A surface that mixes oily side chains with charged and polar ones sets a binder two tasks: to cover the nonpolar parts, and to leave each polar group with either water or a partner. The site considered here, on an EAL domain-containing protein from Mycobacteriaceae, posed that problem to a helical minibinder of 92 residues. All structures and outcomes below were predicted by a model, and none was tested experimentally.

Target sequence: MDLRQAIERDELSLVYQPKFDAHTTAVVGVEALLRWRHLDRGLLRPADFLPLVREHGLMEQATGLVVNMALDDALRWYAAGSEVPVAVNLFAPLLSDLNLPDHLCQALDDRGLPPSALAVEITEDLFVDNMADTRTVLTGLLDRGISIALDDFGTGYSALTYLSDLPVDEIKLDHDFIARVTVDDRAALVVRTIIDLAHQLGFGIVAEGIESAESAAQLRDFGCDVLQGFFLSPPLQASEVLGVVSAGARATF

Starting binder: MSRYQRNLFRFLKRRLRGIKRMLNAYRRLVRVIRDHDNLGDGASAEQEAEYDRKLQAAADELYAAIAYFRENGKDGDVEISEEDAADDAADE

Structure prediction before any mutation:
């Protein structure tokens, strides 16, 4: 109930975390991160409230709001001359909706944005219940030019049964994998082998949770394609994104 | 079966065999990690050394599977001229 009221009362907002090409250091996009300014509890992050969204059946409404807010911000960036793709997180009810690809394309068309302005991120646990419908929806998105990343890869190590024919472009390594890569030879070996496997299967690799120049350099040396983390940039307000795009093109890491 | 179809079938078989080997090697890597995680914080020095050895062996097998796939299963191994394909079709 609190969340339904938050939607109606404009208590939800987005912040955006830039993603950087591991070799050129250019900004290649941003991830939209939902925030809830709760009356009593302050600023809440998705981990604090998404279980409630799921429990109360509000995932479709919340995701629809996120897509609209993200595309409105992307439209402002594109109008200012910066073609910054925005990635939004999708959840299970939407990945069973065979009309989702057409709905997302319509939202883009309504704003005059190309399909490349939108990327979607999904988690591997979504493949458990509705593999056939999920595959159809994801293939439909890719066919329309919307990029797809598999987020939180490797947390369960169980995505292997899907990996060779997953209709996705990228795999995102969770920050738990990345946190120890510079100090633990075991972690480094695992991360390197996953990157090499993913590349052989035709996937790009995004490393999350970059907290130091040393880990950024090591993951680049392992062949990681894209980096994300607080060391590179914290999440930004929509108004701050263009400044980082300009500075990132000229910044040294 | 035409020469083009035979060559395509051989390519698909090599590609599938390579993918299967990589997935099996990855599955083994995951099992090694999971078995060590199940030991918890109380693993002995001998158990840690066994983990290091098993982890390295699983990684080595994955890289061997990758090397096999690169040699035997990558795209572009099946090249047949359009003229050969037309000749084979006419024989059918």
């Amino acid at each position: 109930m609190d969340l339904r009221q938050a939607i109606e009362r404009d208590e939800l907002s987005l912040v955006y975390q830039p993603k950087f090409d591991a070799h050129t250091t250019a900004v290649v996009g941003v991830e939209a991160l939902l925030r809830w300014r709760h009356l009593d509890r302050g600023l809440l992050r998705p981990a604090d409230f998404l279980p409630l969204v799921r429990e109360h059946g509000l995932m479709e409404q919340a995701t629809g709001l996120v897509v609209n807010m993200a595309l409105d911000d992307a439209l402002r960036w594109y109008a200012a001359g910066s073609e910054v793709p925005v990635a939004v997180n999708l959840f299970a009810p939407l990945l069973s909706d065979l009309n989702l690809p057409d709905h997302l394309c319509q939202a883009l068309d309504d704003r005059g944005l190309p399909p490349s302005a939108l990327a979607v991120e999904i988690t591997e646990d979504l493949f458990v219940d509705n593999m056939a419908d999920t595959r159809t929806v994801l293939t439909g998105l890719l066919d329309r030019g919307i990029s797809i990343a598999l987020d939180d890869f490797g947390t369960g190590y169980s995505a292997l049964t899907y990996l060779s024919d997953l209709p996705v472009d990228e795999i995102k390594l969770d920050h738990d994998f990345i946190a120890r890569v510079t100090v633990d030879d075991r972690a480094a070996l695992v991360v390197r082998t996953i990157i090499d496997l993913a590349h052989q299967l035709g996937f790009g690799i995004v490393a999350e949770g970059i907290e130091s120049a040393e880990s950024a350099a090591q993951l680049r040396d392992f062949g990681c394609d894209v980096l994300q983390g607080f060391f590179l940039s914290p999440p930004l307000q929509a108004s701050e994104v263009l400044g980082v795009v300009s500075a990132g093109a000229r910044a040294t890491f | 079966m035409s020469r083009y179809q035979r060559n395509l079938f051989r390519f698909l078989k090599r590609r599938l065999r390579g993918i299967k080997r990589m997935l099996n090697a990855y599955r083994r890597l995951v099992r090694v990690i999971r078995d060590h995680d199940n030991l918890g914080d109380g693993a002995s020095a001998e158990q840690e050394a066994e983990y290091d050895r098993k982890l390295q062996a699983a990684a080595d097998e994955l890289y061997a599977a990758i090397a096999y796939f690169r040699e035997n299963g990558k795209d572009g191994d099946v090249e047949i001229s359009e003229e050969d394909a037309a000749d084979d079709a006419a024989d059918e």

At the start, the binder's second helix laid Met22, Tyr26 and Ile33 against mostly hydrophobic target residues. On its third helix, Glu48 and Asp52 formed salt bridges with target Arg186, while Tyr63 hydrogen-bonded to target Asp196. Each step began from the running best, initially this design.

The first step combined Y26L and I66M, and the result was about level by the score. On the second helix, leucine kept target Leu160 and Leu197 but lost the ring's reach to Phe153 and Ile194. On the third, methionine added target Leu197 to the existing contacts with Asp196 and Gln200. Loss and gain may have cancelled, and the pair was set aside.

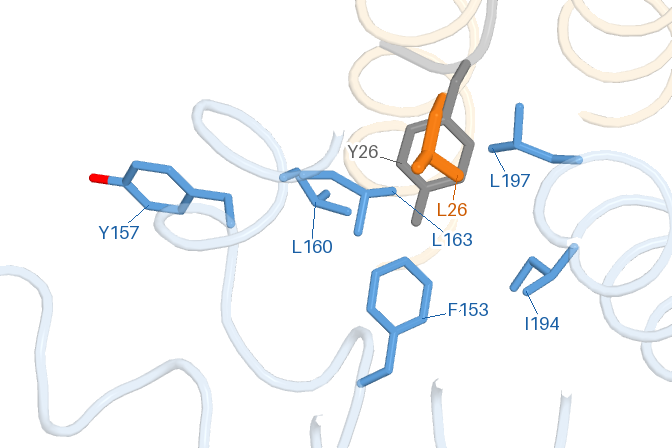
Y26L is shown with the old side chain in gray, the new one in orange, and target residues including Phe153, Leu160, Ile194 and Leu197 in blue. Here and below, any dashes link polar atoms that lie close in one sampled model; the text follows the consensus of the predictions, so the two can differ.

L23R with E48Q was inferior by the score. Leu23, on the second helix, had grazed target Leu160 and Ser164, whereas arginine rested on Thr161. Glutamine at binder position 48 gave up both the salt bridge and a backbone hydrogen bond to target Arg186. Removing a charge partner was a plausible cost, although the two replacements were not tested separately.

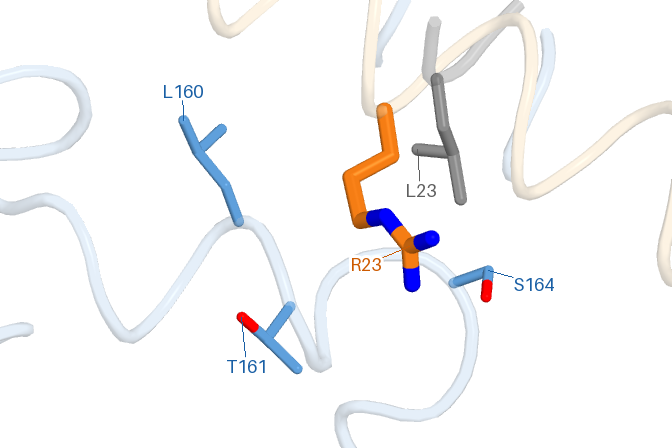
L23R is shown near target Leu160, Thr161 and Ser164.

Next came L55F, which was far inferior by the score. Leu55 had sat on the third helix against target Arg186 and Leu189, and with phenylalanine there the model could not place the binder reliably. The rigid ring was probably too bulky for that space.

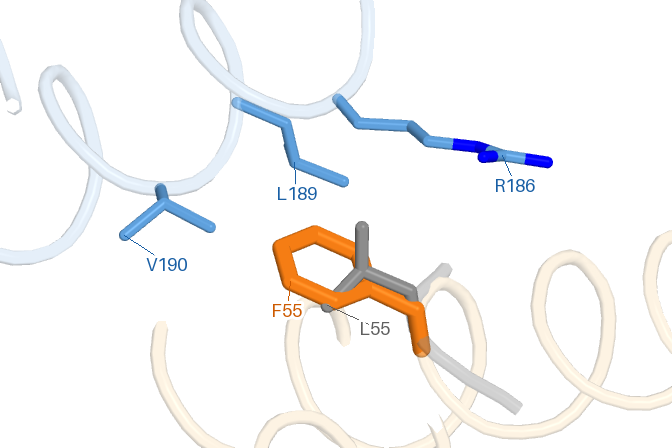
L55F is overlaid on the earlier pose, beside target Arg186, Leu189 and Val190.

L29F left the score essentially unchanged. On the second helix, leucine had only brushed target Thr193, while phenylalanine settled against both Val190 and Thr193. There seemed to be room for a ring, but the extra contact brought no predicted benefit, and the starting design remained the running best.

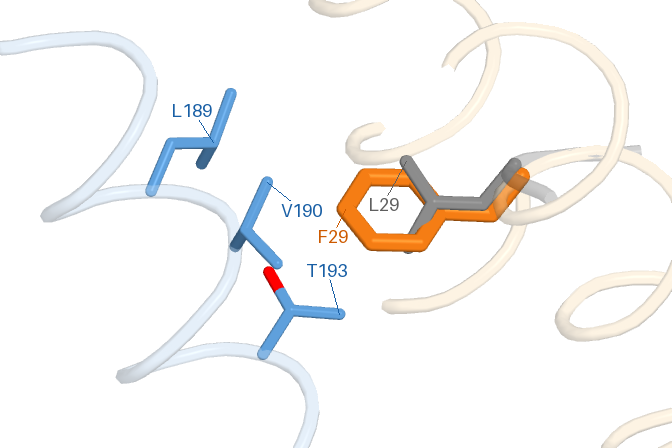
L29F is shown with target Leu189, Val190 and Thr193.

Pairing A43P with I66M gave a design that was superior by the score. Binder position 43 lay in a loop and had no lasting target contact as either residue. Met66 again reached target Leu197, as binder Leu62 now did too, while binder Arg27 left target Leu160. Flexible methionine may have filled out the hydrophobic contact, and proline may have stiffened the loop, but neither could be credited alone. Both were carried forward.

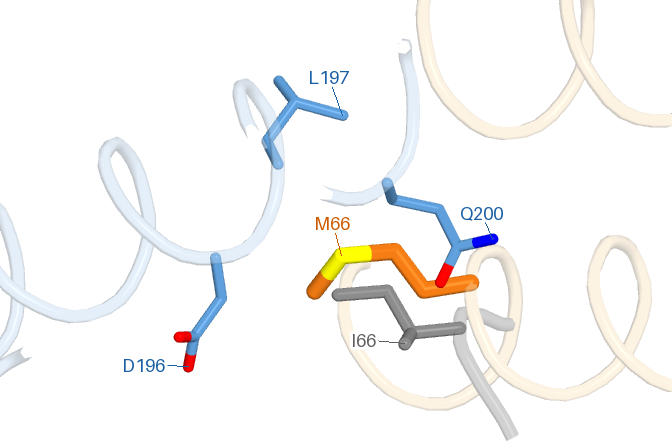
I66M is shown with target Asp196, Leu197 and Gln200.

By the score, L55K was far inferior to this running best. Leucine had been lying against target Arg186, Leu189 and Val190, and the lysine variant had no dependable placement. A positive charge would be poorly suited to nonpolar neighbors and an arginine. Together with the phenylalanine result, this suggested that the position needed both moderate size and hydrophobic character.

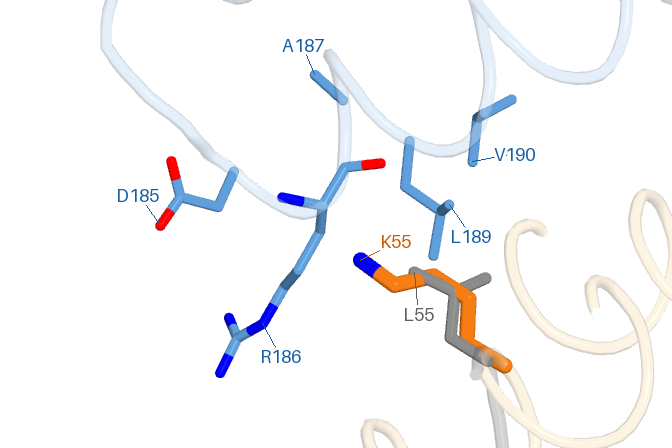
L55K is overlaid on the earlier pose, among target residues including Arg186, Leu189 and Val190.

G18N and A59I, made together, proved superior by the score, and both entered the running best. Loop position 18 made no persistent target contact before or after. On the third helix, isoleucine met target Leu189 just as alanine had, while binder Leu55 lost its contact there. The larger branched side chain may have covered that target leucine more fully, but the contacts did not reveal which replacement mattered.

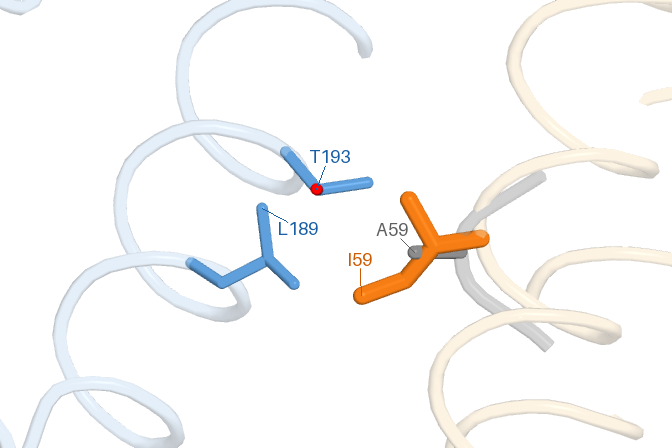
A59I is shown beside target Leu189 and Thr193.

The following step, Y26L with Y63Q, was inferior by the score. Leucine again failed to reach target Phe153 and Ile194. Binder Tyr63 had leaned on target Thr193 and Asp196 and hydrogen-bonded to the latter, whereas glutamine offered only a hydrogen bond to Thr193. Either lost ring, or both, could have accounted for the decline.

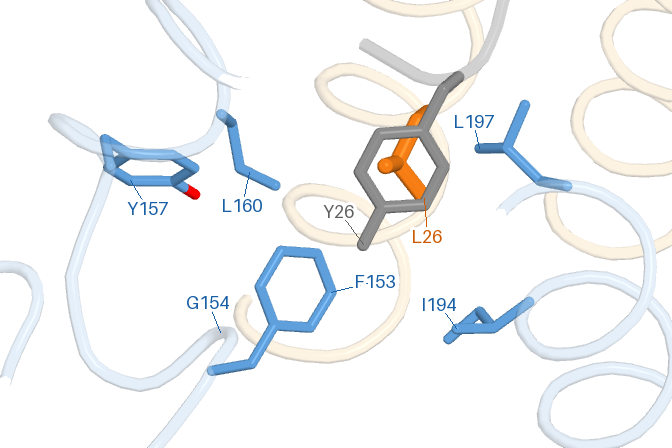
Y26L is shown among target residues including Phe153, Leu160, Ile194 and Leu197.

Combining I59A with Y63Q also came out inferior by the score. Alanine still touched target Leu189, and this time glutamine kept the hydrogen bond to target Asp196, though without the ring's packing. Preserving that bond was apparently not enough when both side chains became smaller.

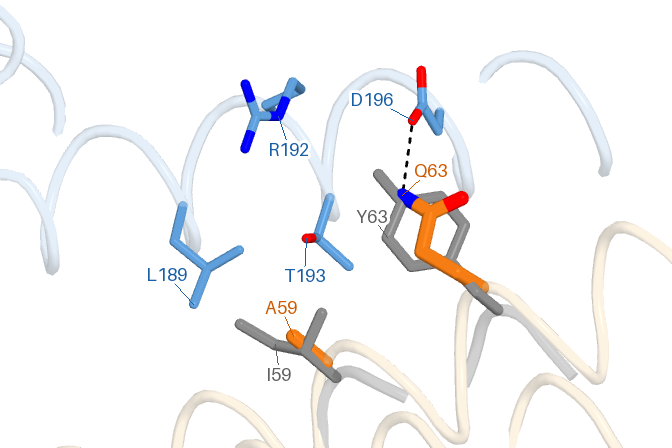
Y63Q and I59A are shown with target Leu189, Arg192, Thr193 and Asp196.

E48Y with F69V was on a par with the running best by the score, and was not kept. Tyr48 lay against target Arg186 in place of the salt bridge, and Val69, further along the third helix, largely withdrew from target Gln200. Binder Tyr26 and Ile33 also picked up target Tyr157. Aromatic rings can pair favorably with arginine, which may explain why this variant fared better than the one containing E48Q.

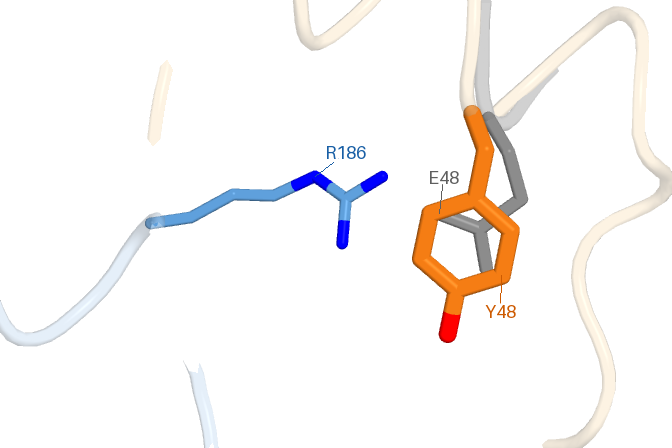
E48Y is shown next to target Arg186.

The pair Y26W and I59F was far inferior by the score. Tyr26 had fitted among target Phe153, Leu160, Ile194 and Leu197, and binder Ile59 against target Leu189. With both enlarged, the model found no trustworthy arrangement of the complex. Crowding was a likely cause, though it could not be assigned to either position.

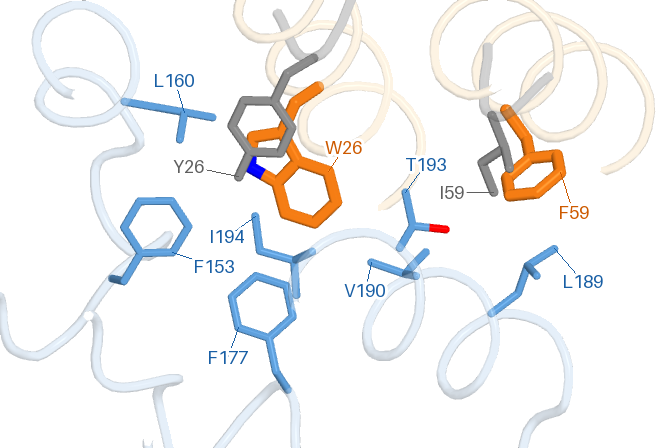
Y26W and I59F are shown with target residues including Phe153, Leu160, Leu189 and Ile194.

L23Y, on its own, was superior by the score and became the running best. Leucine had by then been touching target Leu163, yet tyrosine had no regular partner on the target. Instead, the binder shifted. On its first helix, Arg3 met target Gly154, and Tyr4 met target Phe153 and hydrogen-bonded to the backbone of Lys172. On its second, Met22 released target Leu197, and Tyr26 released target Leu160 and Ile194. The benefit therefore seemed indirect, and the contacts did not explain why tyrosine prompted the move.

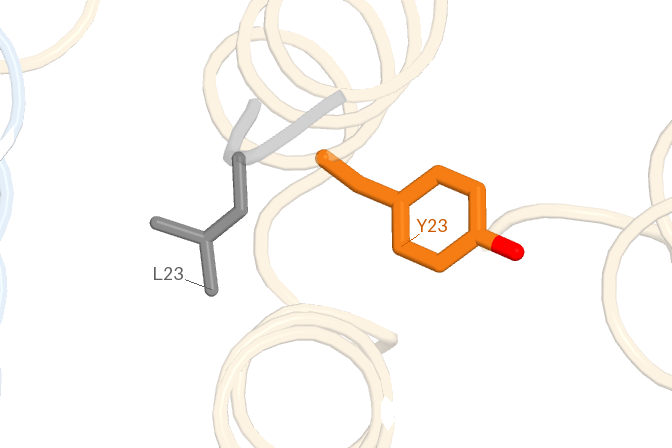
L23Y is shown with the old binder laid onto the new pose and no target residue near enough to draw.

The single replacement I59A was far inferior by the score. Alanine retained target Leu189, but other contacts changed: binder Phe11, Arg14 and Glu48 lost packing against target Leu166, Tyr162 and Arg186, respectively, while binder Arg10 and Asp52 gained it against target Leu160 and Arg186. Isoleucine's bulk may have helped to seat the binder as a whole, at least in this sequence context.

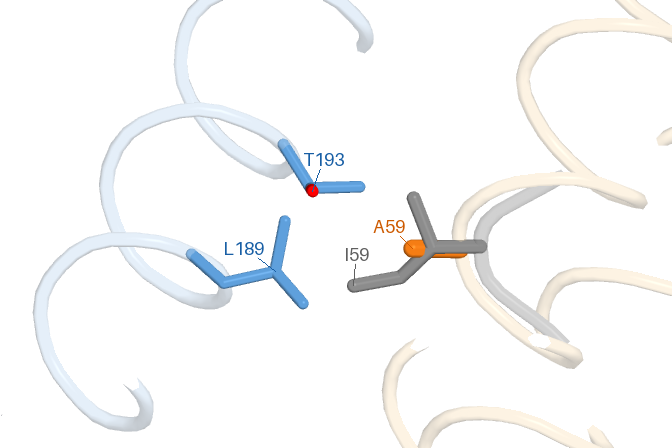
I59A is shown beside target Leu189 and Thr193.

Tried alone, Y63Q was likewise far inferior by the score. Glutamine merely skimmed target Leu189 and Thr193, the hydrogen bond to target Asp196 disappeared, and the binder took a different pose. This step isolated the value of Tyr63, which probably lay in offering a broad packing surface and a well-placed hydroxyl from one side chain.

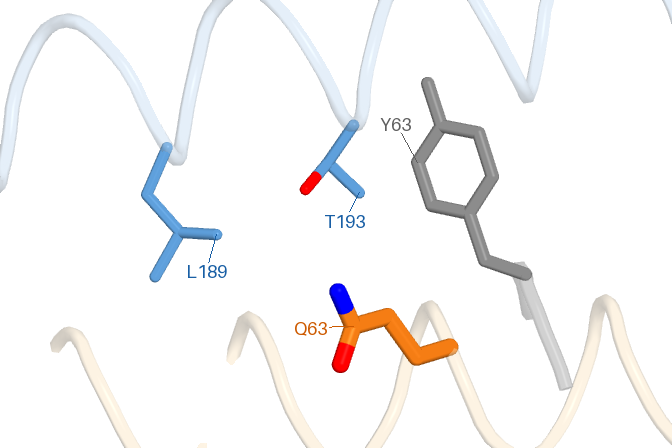
Y63Q is shown near target Leu189 and Thr193, with the old binder laid onto the new pose.

Y63Q accompanied by F69Y remained far inferior by the score. Tyr69 made fuller contact with target Gln200 than phenylalanine now did, but Gln63 again scarcely reached target Leu189 and Thr193, and the pose again differed. The added contact evidently could not substitute for binder Tyr63.

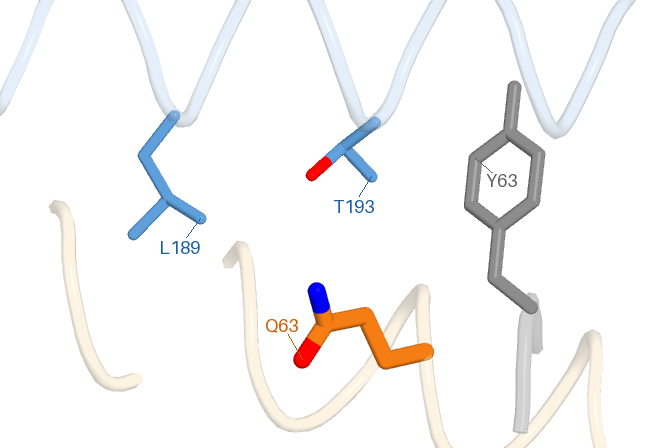
Y63Q is drawn with target Leu189 and Thr193, the old binder superimposed on the new pose.

I59A together with F69Y roughly matched the running best by the score, and was not adopted. Alanine still met target Leu189, and Tyr69, like phenylalanine, only grazed target Gln200. Packing against target Arg186 passed from binder Glu48 to Asp52, but the first-helix contacts lost with I59A alone survived. F69Y thus appeared to offset the smaller side chain, for reasons its own contacts left unclear.

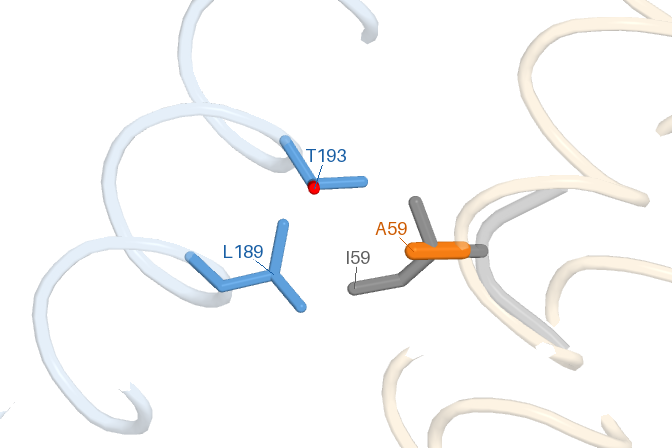
I59A is drawn with target Leu189 and Thr193.

The best design overall was the one reached with L23Y, which also carried G18N, A43P, A59I and I66M. It was far superior to the start by the score, and its interface was predicted with confidence.

Final binder: MSRYQRNLFRFLKRRLRNIKRMYNAYRRLVRVIRDHDNLGDGPSAEQEAEYDRKLQAAIDELYAAMAYFRENGKDGDVEISEEDAADDAADE

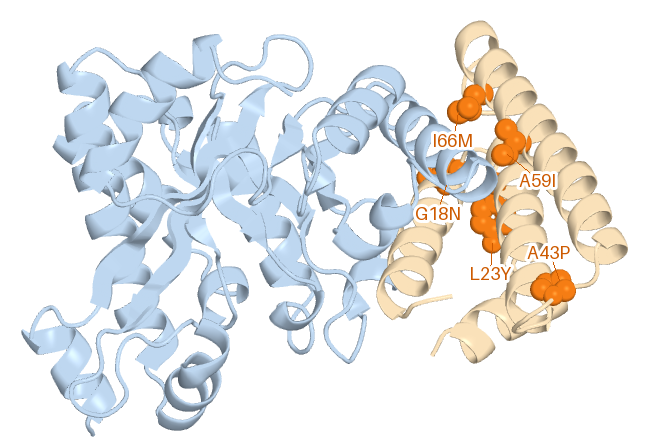
The whole final complex is shown with the target in pale blue, the binder in pale orange, and side chains that differ from the start as orange spheres.

For this target, the predictions favored closely fitted hydrophobic side chains bordered by polar partners. In the final model, the binder's first helix supplied much of the interface: Tyr4, Leu8, Phe9, Phe11, Leu12 and Leu16 covered a surface including target Phe153, Phe177, Ile194 and Leu197, although no replacement probed them. On the third helix, the clearest preferences were leucine at 55 and tyrosine at 63, the latter packing beside target Thr193 and hydrogen-bonding to Asp196. Isoleucine was favored over alanine at binder position 59 unless Tyr69 was present. Methionine at 66 reached target Leu197, and acidic residues at 48 and 52 complemented target Arg186, though none of these was tested alone and tyrosine at 48 was tolerated in one pair. Tyrosine at binder position 23 was favored without any steady contact of its own. The predictions argued against a ring or a positive charge at 55, glutamine at 63, and larger aromatics at 26 and 59 together.